Researcher: The target is a DUF4148 domain-containing protein from Cyanophyceae.

Target sequence: MLKYFTFAAVGLSTLMLPMAAQAGELTQREIHQERRIAQGVKSGELNPQELRNLQRREASIAAQRFRFAHNGNGLQPWERRIVNQRLDNVSHSIYKDKHD

Starting antibody Fv, numbered sequentially along each chain: VH: EVQLVESGGDLVKPGGSLKLSCAASRFTSSNYAMSWVRQTPDKRLEWVATISSDGSNKYYPDSVKGRFTISRDNAKNTLYLQMSSLRSEDTAMYYCARNWFFILEYWGQGTSVTVSS VL: DVVMTQTPLSLPVSLGDQASISCRSSQSIDEFLIFQSLHWYLQKPGQSPKVLMYKHYNLESGVSDRFSGSGSGTDFTLKISRVEAEDLGVYFCSQSYFYPLTFGAGTKLELK

Here is the predicted structure of the unmutated complex.
Amino acid sequence: MLKYFTFAAVGLSTLMLPMAAQAGELTQREIHQERRIAQGVKSGELNPQELRNLQRREASIAAQRFRFAHNGNGLQPWERRIVNQRLDNVSHSIYKDKHD
Amino acid sequence: EVQLVESGGDLVKPGGSLKLSCAASRFTSSNYAMSWVRQTPDKRLEWVATISSDGSNKYYPDSVKGRFTISRDNAKNTLYLQMSSLRSEDTAMYYCARNWFFILEYWGQGTSVTVSS
Amino acid sequence: DVVMTQTPLSLPVSLGDQASISCRSSQSIDEFLIFQSLHWYLQKPGQSPKVLMYKHYNLESGVSDRFSGSGSGTDFTLKISRVEAEDLGVYFCSQSYFYPLTFGAGTKLELK
């Protein structure tokens, strides 16, 4: 496994030329959230239960984004809004879990 | 290479108190969560406490919660375990360890605590 | 708490033998997305424990490839393809799926 906490949907970001510029906005948000989670585990701010809950949610979001992007109509504005809202909720949970 | 040296183990009576220290060297301890683990006379290992890198989060099993306090002084690169209300079942070799995530990557050589009447 | 059960508790071997150590958890500790929950430590005589293998089957740096790990869910195995004198000691499995972190009782690998 390339990264300790990498979700399958995040992909091979380290192999790509200017990763941030080539990855979609939502994919970049998913990568940033994974890094925040990994840092919280390394620092000891997140416990094993919090880690698993956050990783399950991230995987679910990535799977939903993939399904939206491949349902034949591409990623529509309202589908982007759903994914962004879920990412916002995860971002808040990471912050709260680190400060509990 | 990482070096961890525990000290402060002693013979104490039940109900007594003791403070253990762990001097860390050859790495910056403030970058890592740290733990205490004990090995009882029957050679079983028991996790005792974990503290986050900045000291803001502390975790304990029920067997020691309320009696033991983990702390750290990052300016001195030192980890502590304050033990109180000691019982005979707390008799063990106490190791400090540097966490790599939830793995106890490096262990010290241990300091011996004996709780006996 | 997750109870970790190791078998056998004592494993007498001759040098060059293949050895197999079992670790069973009281509940599932294997999850596809986090391969961090089962680890192995070796305590050689007179020494403190050292991490041998982490996240199921990843060898620590400097550990011989004679060691391998397998298993999932609740049943895990550590294998040594050819036992050498430096492998003798007590092997502990450990889970990090839940706090408290818990350990097996150990398997003593010793010469016949």

Modeller: All structures and outcomes here are computed predictions, with no experimental check.

Researcher: The first variant has heavy-chain F to L at position 102 and light-chain L to F at position 33. F102 rests against target V41, N47, P48 and L51, while L33 has no steady contact. What happens?

Modeller: It ranks lower than the starting design, and the binder has no reliable placement. Leucine may cover that largely nonpolar patch less well, but either edit could be responsible.

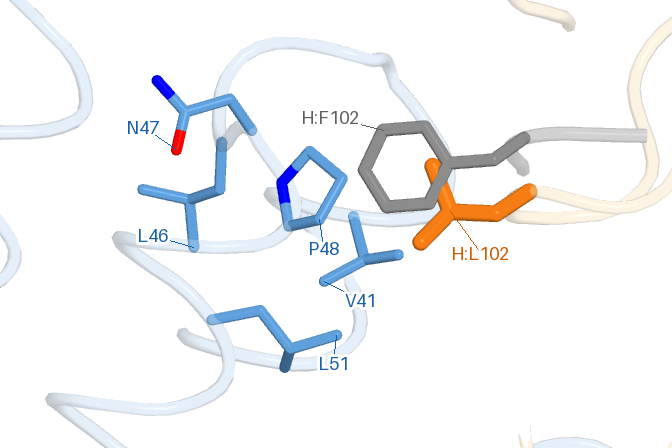
Heavy-chain F102L near target V41, N47, P48 and L51, with the old side chain gray, the new orange and target residues blue. The close-ups each come from a single predicted structure, whose polar contacts are dashed; the discussion ignores those that don't recur across predictions.

Researcher: What about heavy-chain S to D at position 52 with light-chain Y to V at position 97? S52 touches target G44; Y97 lies against target R52 and makes a backbone hydrogen bond with it.

Modeller: Predicted binding is reduced, with no dependable pose. Aspartate near target E45 could be repelled, or the tyrosine ring could be missed.

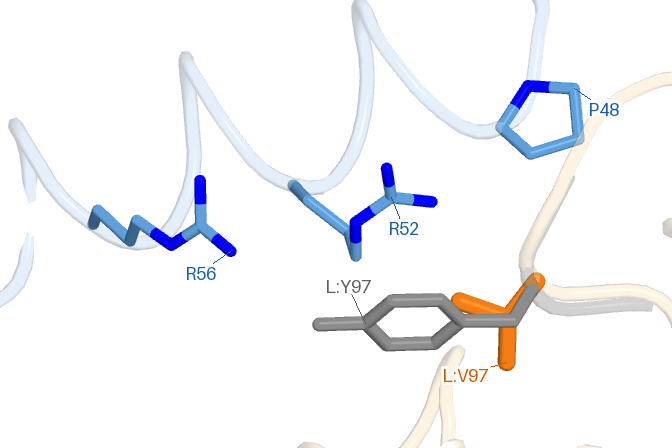
Light-chain Y97V, overlaid on the earlier pose, with target P48, R52 and R56.

Researcher: Heavy-chain A33 only grazes target K42, S43 and G44. How does A to M at position 33 fare?

Modeller: The edit is predicted to be harmful, and the pose becomes uncertain. There may be too little room for methionine.

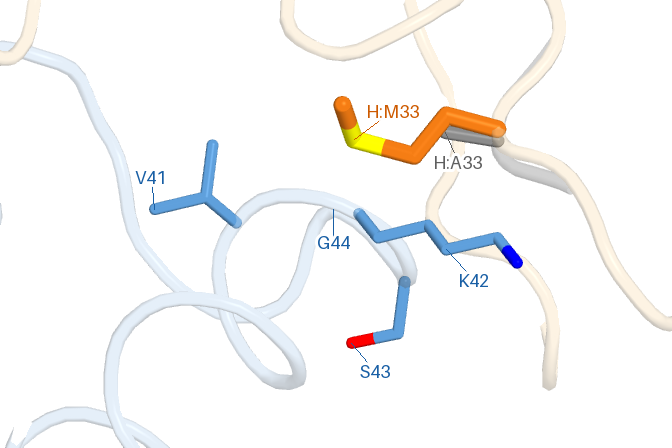
Heavy-chain A33M, overlaid on the earlier pose, with target K42, S43 and G44.

Researcher: Light-chain F98 leans on target R52. What does F to Y at position 98 do?

Modeller: Predicted binding is essentially unchanged. Tyrosine also leans on R52, and light-chain Y54 gains contact with target K3. The hydroxyl apparently adds little, so the starting design remains the current lead.

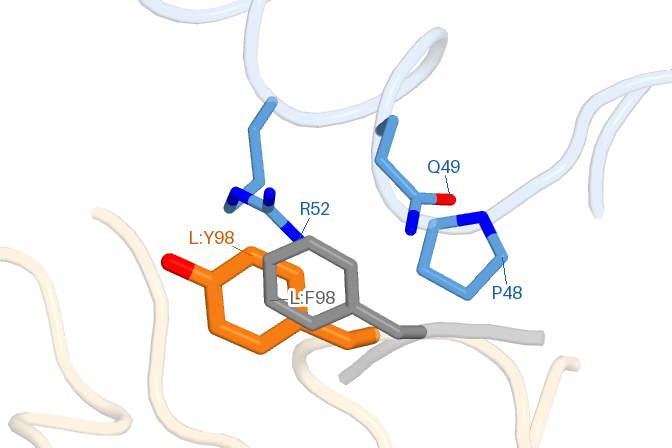
Light-chain F98Y with target P48, Q49 and R52.

Researcher: Take heavy-chain A to Y at position 33 with N to Y at position 57. A33 skims target K42 to G44, and N57 skims target G44, E45, K98 and D100.

Modeller: The pair is expected to reduce affinity, and no convincing pose emerges. Crowding at 33 would fit the methionine result, though Y57 may contribute.

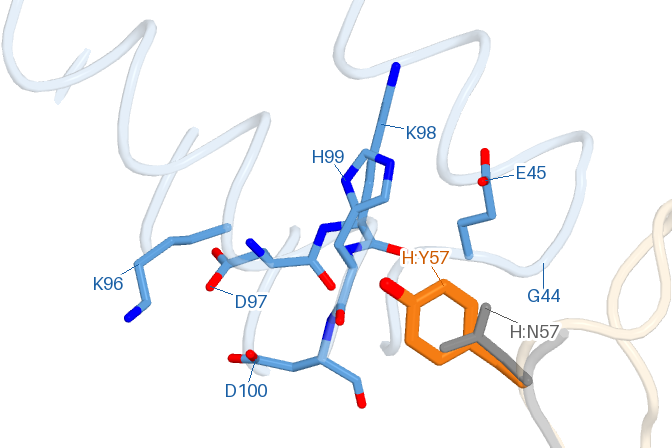
Heavy-chain N57Y, overlaid on the earlier pose, with target G44, E45, K98 and D100.

Researcher: And heavy-chain S to E at position 52 with Y to H at position 59? S52 meets target G44, while Y59 hydrogen-bonds to the target backbone at G44 and E45 and touches N47.

Modeller: The modelled interaction gets weaker, leaving the placement unresolved. An acid near target E45 is again a suspect, but the shorter histidine might also miss those backbone bonds.

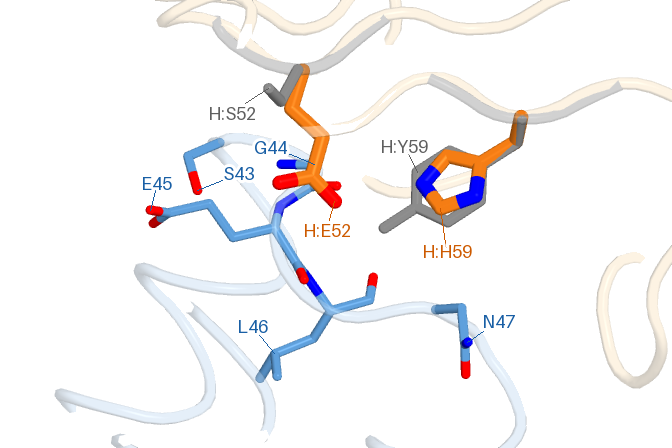
Heavy-chain S52E and Y59H, overlaid on the earlier pose, with target G44, E45 and N47.

Researcher: What about light-chain F to N at position 98, where the ring contacts target R52?

Modeller: Predicted binding is greatly improved, and this becomes the current lead. Asparagine hydrogen-bonds to R52. Its amide oxygen can accept a bond from arginine, which plausibly suits this spot better than either aromatic ring.

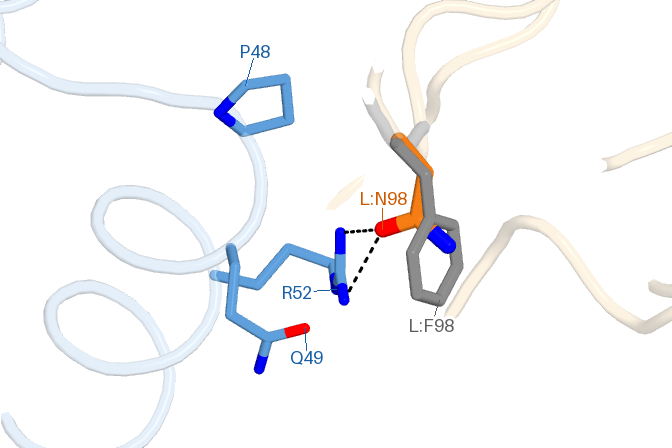
Light-chain F98N with target P48, Q49 and R52.

Researcher: Consider heavy-chain S to T at position 53 with W to Y at position 100. S53 touches target S43 and bonds to it backbone to backbone; W100 sits against target K3 and Y4.

Modeller: This ranks higher, so both edits join the current lead. T53 keeps the S43 contacts, Y100 meets target Y4 and K42, and light-chain K55 gains a hydrogen bond to target T6. The smaller ring may settle in better, but neither edit can be credited alone.

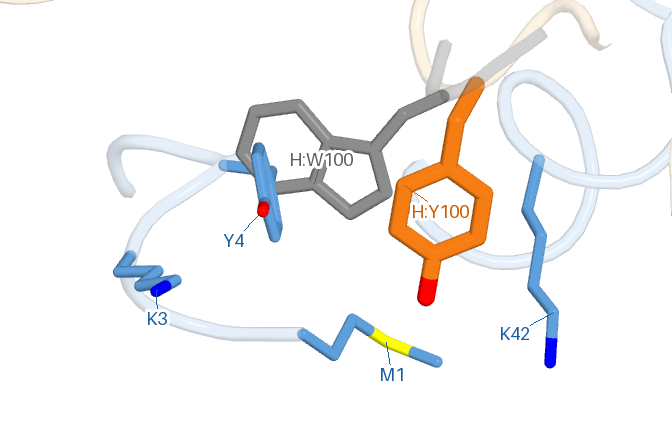
Heavy-chain W100Y with target K3, Y4 and K42.

Researcher: Heavy-chain N57 only brushes target G44, E45, K98 and D100. What comes of N to K at position 57?

Modeller: It is expected to enhance affinity and is carried forward. Lysine hydrogen-bonds to the target backbone at E45 and D97 and lies against D100. Its reach and positive charge probably suit these acidic surroundings.

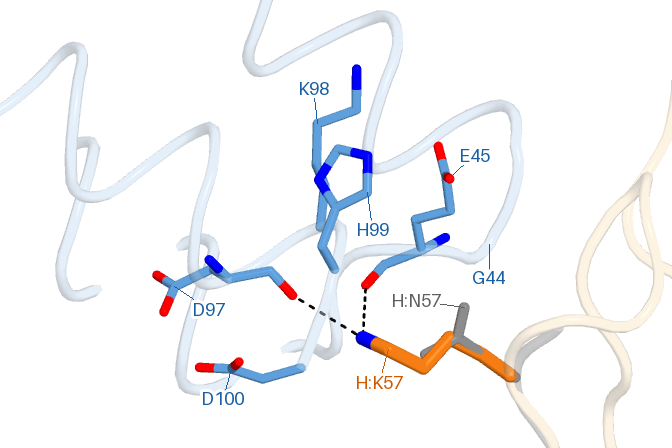
Heavy-chain N57K with target E45, D97 and D100.

Researcher: How about light-chain S to N at position 96, which hardly reaches target P48?

Modeller: It is predicted to be harmless, but is not kept. Asparagine stays just as peripheral, which may explain the tie, although some contacts shift elsewhere, including a lost salt bridge between light-chain E31 and target R52.

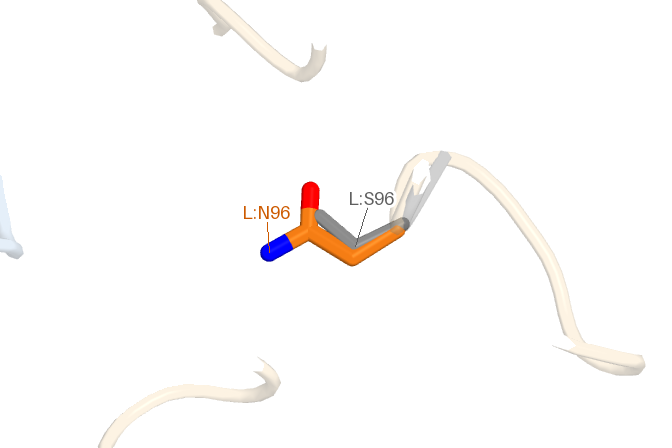
Light-chain S96N, with no target residue close enough to draw.

Researcher: Heavy-chain Y100 touches target Y4 and K42. What follows from Y to I at position 100?

Modeller: It ranks about level, so tyrosine stays. Isoleucine reaches the same residues, while light-chain I34 loses target T6. An aromatic ring seems unnecessary here.

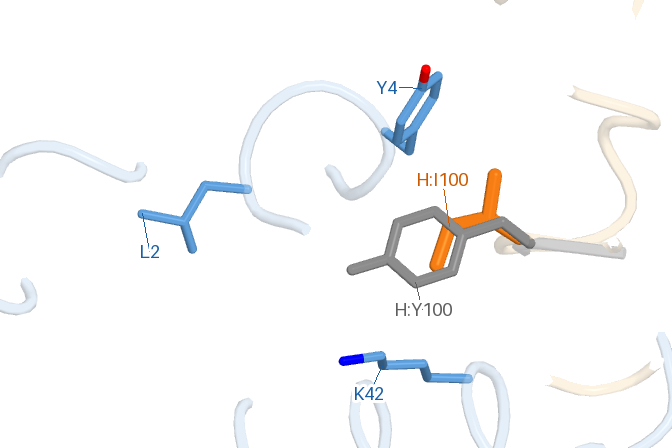
Heavy-chain Y100I with target L2, Y4 and K42.

Researcher: And heavy-chain I to Y at position 103, where isoleucine nestles against target Y4?

Modeller: Predicted binding is reduced. Tyrosine loses Y4 and only grazes target K3. Heavy-chain E105 gains a salt bridge to K3, but heavy-chain Y100 loses target K42 and light-chain E31 loses its bridge to target R52. The larger ring may disturb the local fit.

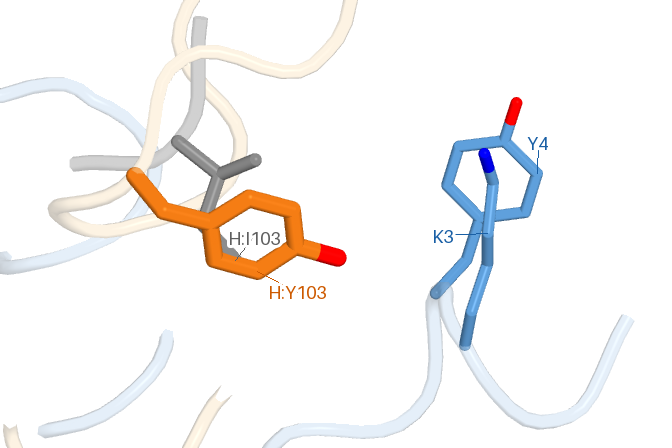
Heavy-chain I103Y with target K3 and Y4.

Researcher: Take heavy-chain K to Q at position 57 with Y to W at position 100. K57 bonds to the target backbone at E45 and D97 and touches D100; Y100 contacts target Y4 and K42.

Modeller: The modelled interaction gets much weaker. Q57 merely touches E45, W100 trades K42 for target K3, and heavy-chain E105 loses its hydrogen bond to Y4. Losing lysine's charge and bonds likely matters, though tryptophan may share the blame.

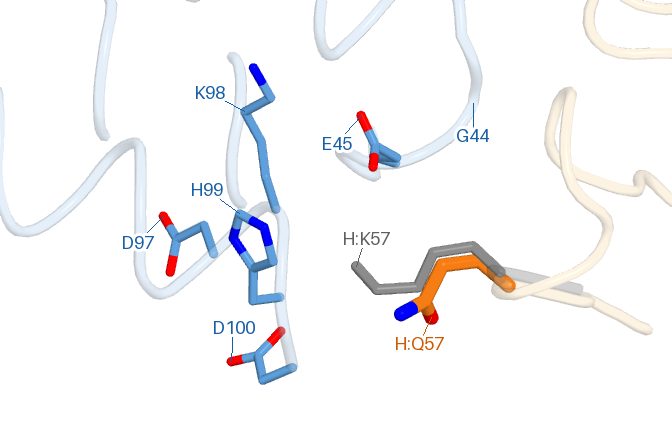
Heavy-chain K57Q with target E45, D97 and D100.

Researcher: What of heavy-chain Y to F at position 59 with F to P at position 101? Y59 bonds to the target G44 backbone and touches N47; F101 spans target L2, Y4, F5, A38, V41 and K42.

Modeller: The variant ranks lower. F59 keeps N47 but lacks the hydroxyl for the bond, and P101 retains only Y4 and V41. Either loss could account for it, and proline may also reshape the loop.

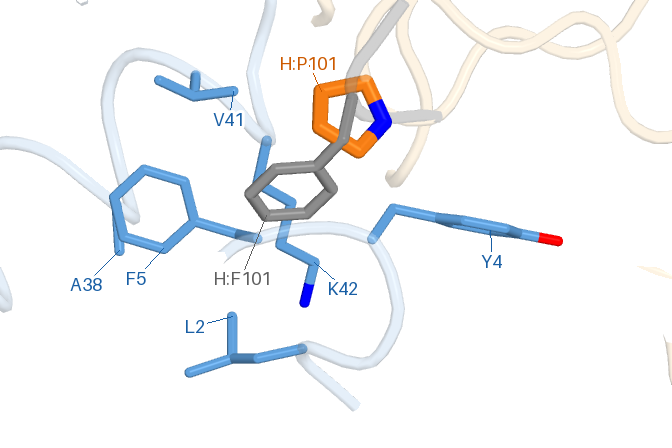
Heavy-chain F101P with target L2, Y4, F5, A38, V41 and K42.

Researcher: Light-chain I34 contacts target T6, A8 and Q55. How does I to L at position 34 do?

Modeller: Predicted binding barely changes, and the current lead stands. Leucine keeps only A8, while heavy-chain F102 gains target L51. The contacts with T6 and Q55 may contribute little.

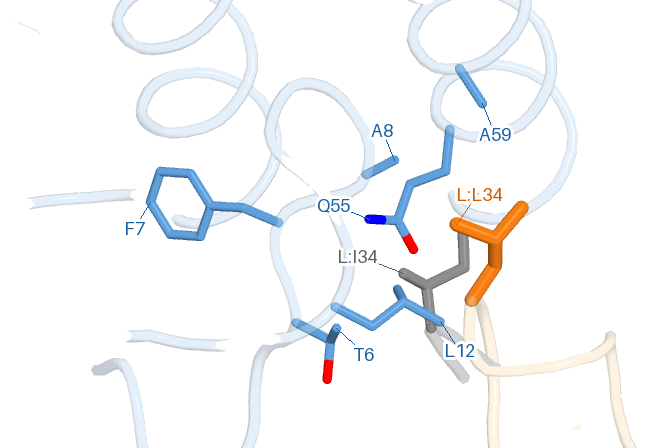
Light-chain I34L with target T6, A8 and Q55.

Researcher: And light-chain F to L at position 35, whose ring covers target L51, R52 and Q55?

Modeller: The modelled interaction is about as strong, and the edit is not kept. Leucine retains only R52, and light-chain E31 and K55 lose bonds to target R52 and Y4, respectively. The contacts don't explain why this costs so little.

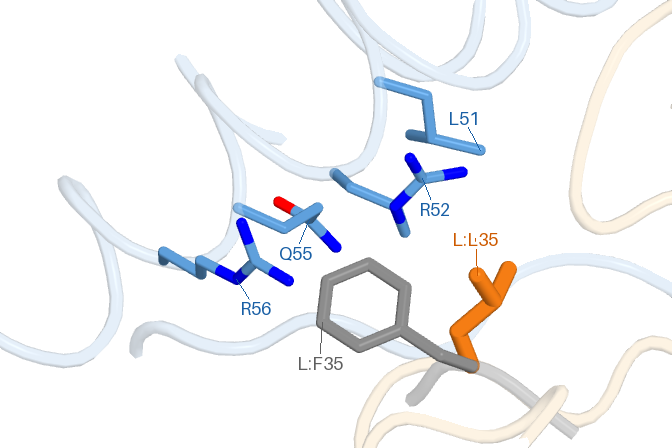
Light-chain F35L with target L51, R52 and Q55.

Researcher: Which design is best overall?

Modeller: The one with light-chain F98N and heavy-chain S53T, W100Y and N57K. It ranks far higher than the start, with a confidently predicted interface.

Final sequence: VH: EVQLVESGGDLVKPGGSLKLSCAASRFTSSNYAMSWVRQTPDKRLEWVATISTDGSKKYYPDSVKGRFTISRDNAKNTLYLQMSSLRSEDTAMYYCARNYFFILEYWGQGTSVTVSS VL: DVVMTQTPLSLPVSLGDQASISCRSSQSIDEFLIFQSLHWYLQKPGQSPKVLMYKHYNLESGVSDRFSGSGSGTDFTLKISRVEAEDLGVYFCSQSYNYPLTFGAGTKLELK

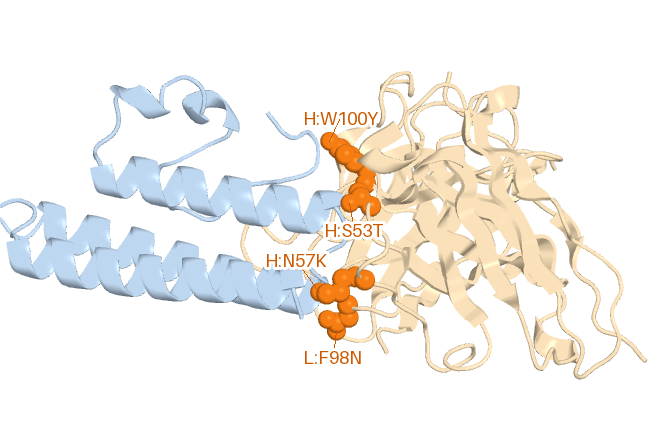
The final complex, target pale blue and binder pale orange, with side chains that differ from the start as orange spheres.

Researcher: What does this target want from a binder?

Modeller: The predictions most clearly favor a small hydrogen-bond acceptor at light-chain 98 for target R52, and a long, positive side chain at heavy-chain 57 for the region around target E45, D97 and D100. They also favor isoleucine at heavy-chain 103 against target Y4, and tyrosine or isoleucine at heavy-chain 100.

Heavy-chain F101 and F102 cover the nonpolar surface around target V41, heavy-chain Y59 bonds to the target backbone, and light-chain Y97 adjoins target R52. These look worth keeping, though each is changed only in a paired edit. Light-chain 34, 35 and 96 tolerate the edits tried. The predictions argue against bulk at heavy-chain 33, tyrosine at heavy-chain 103 and, less certainly, acids at heavy-chain 52.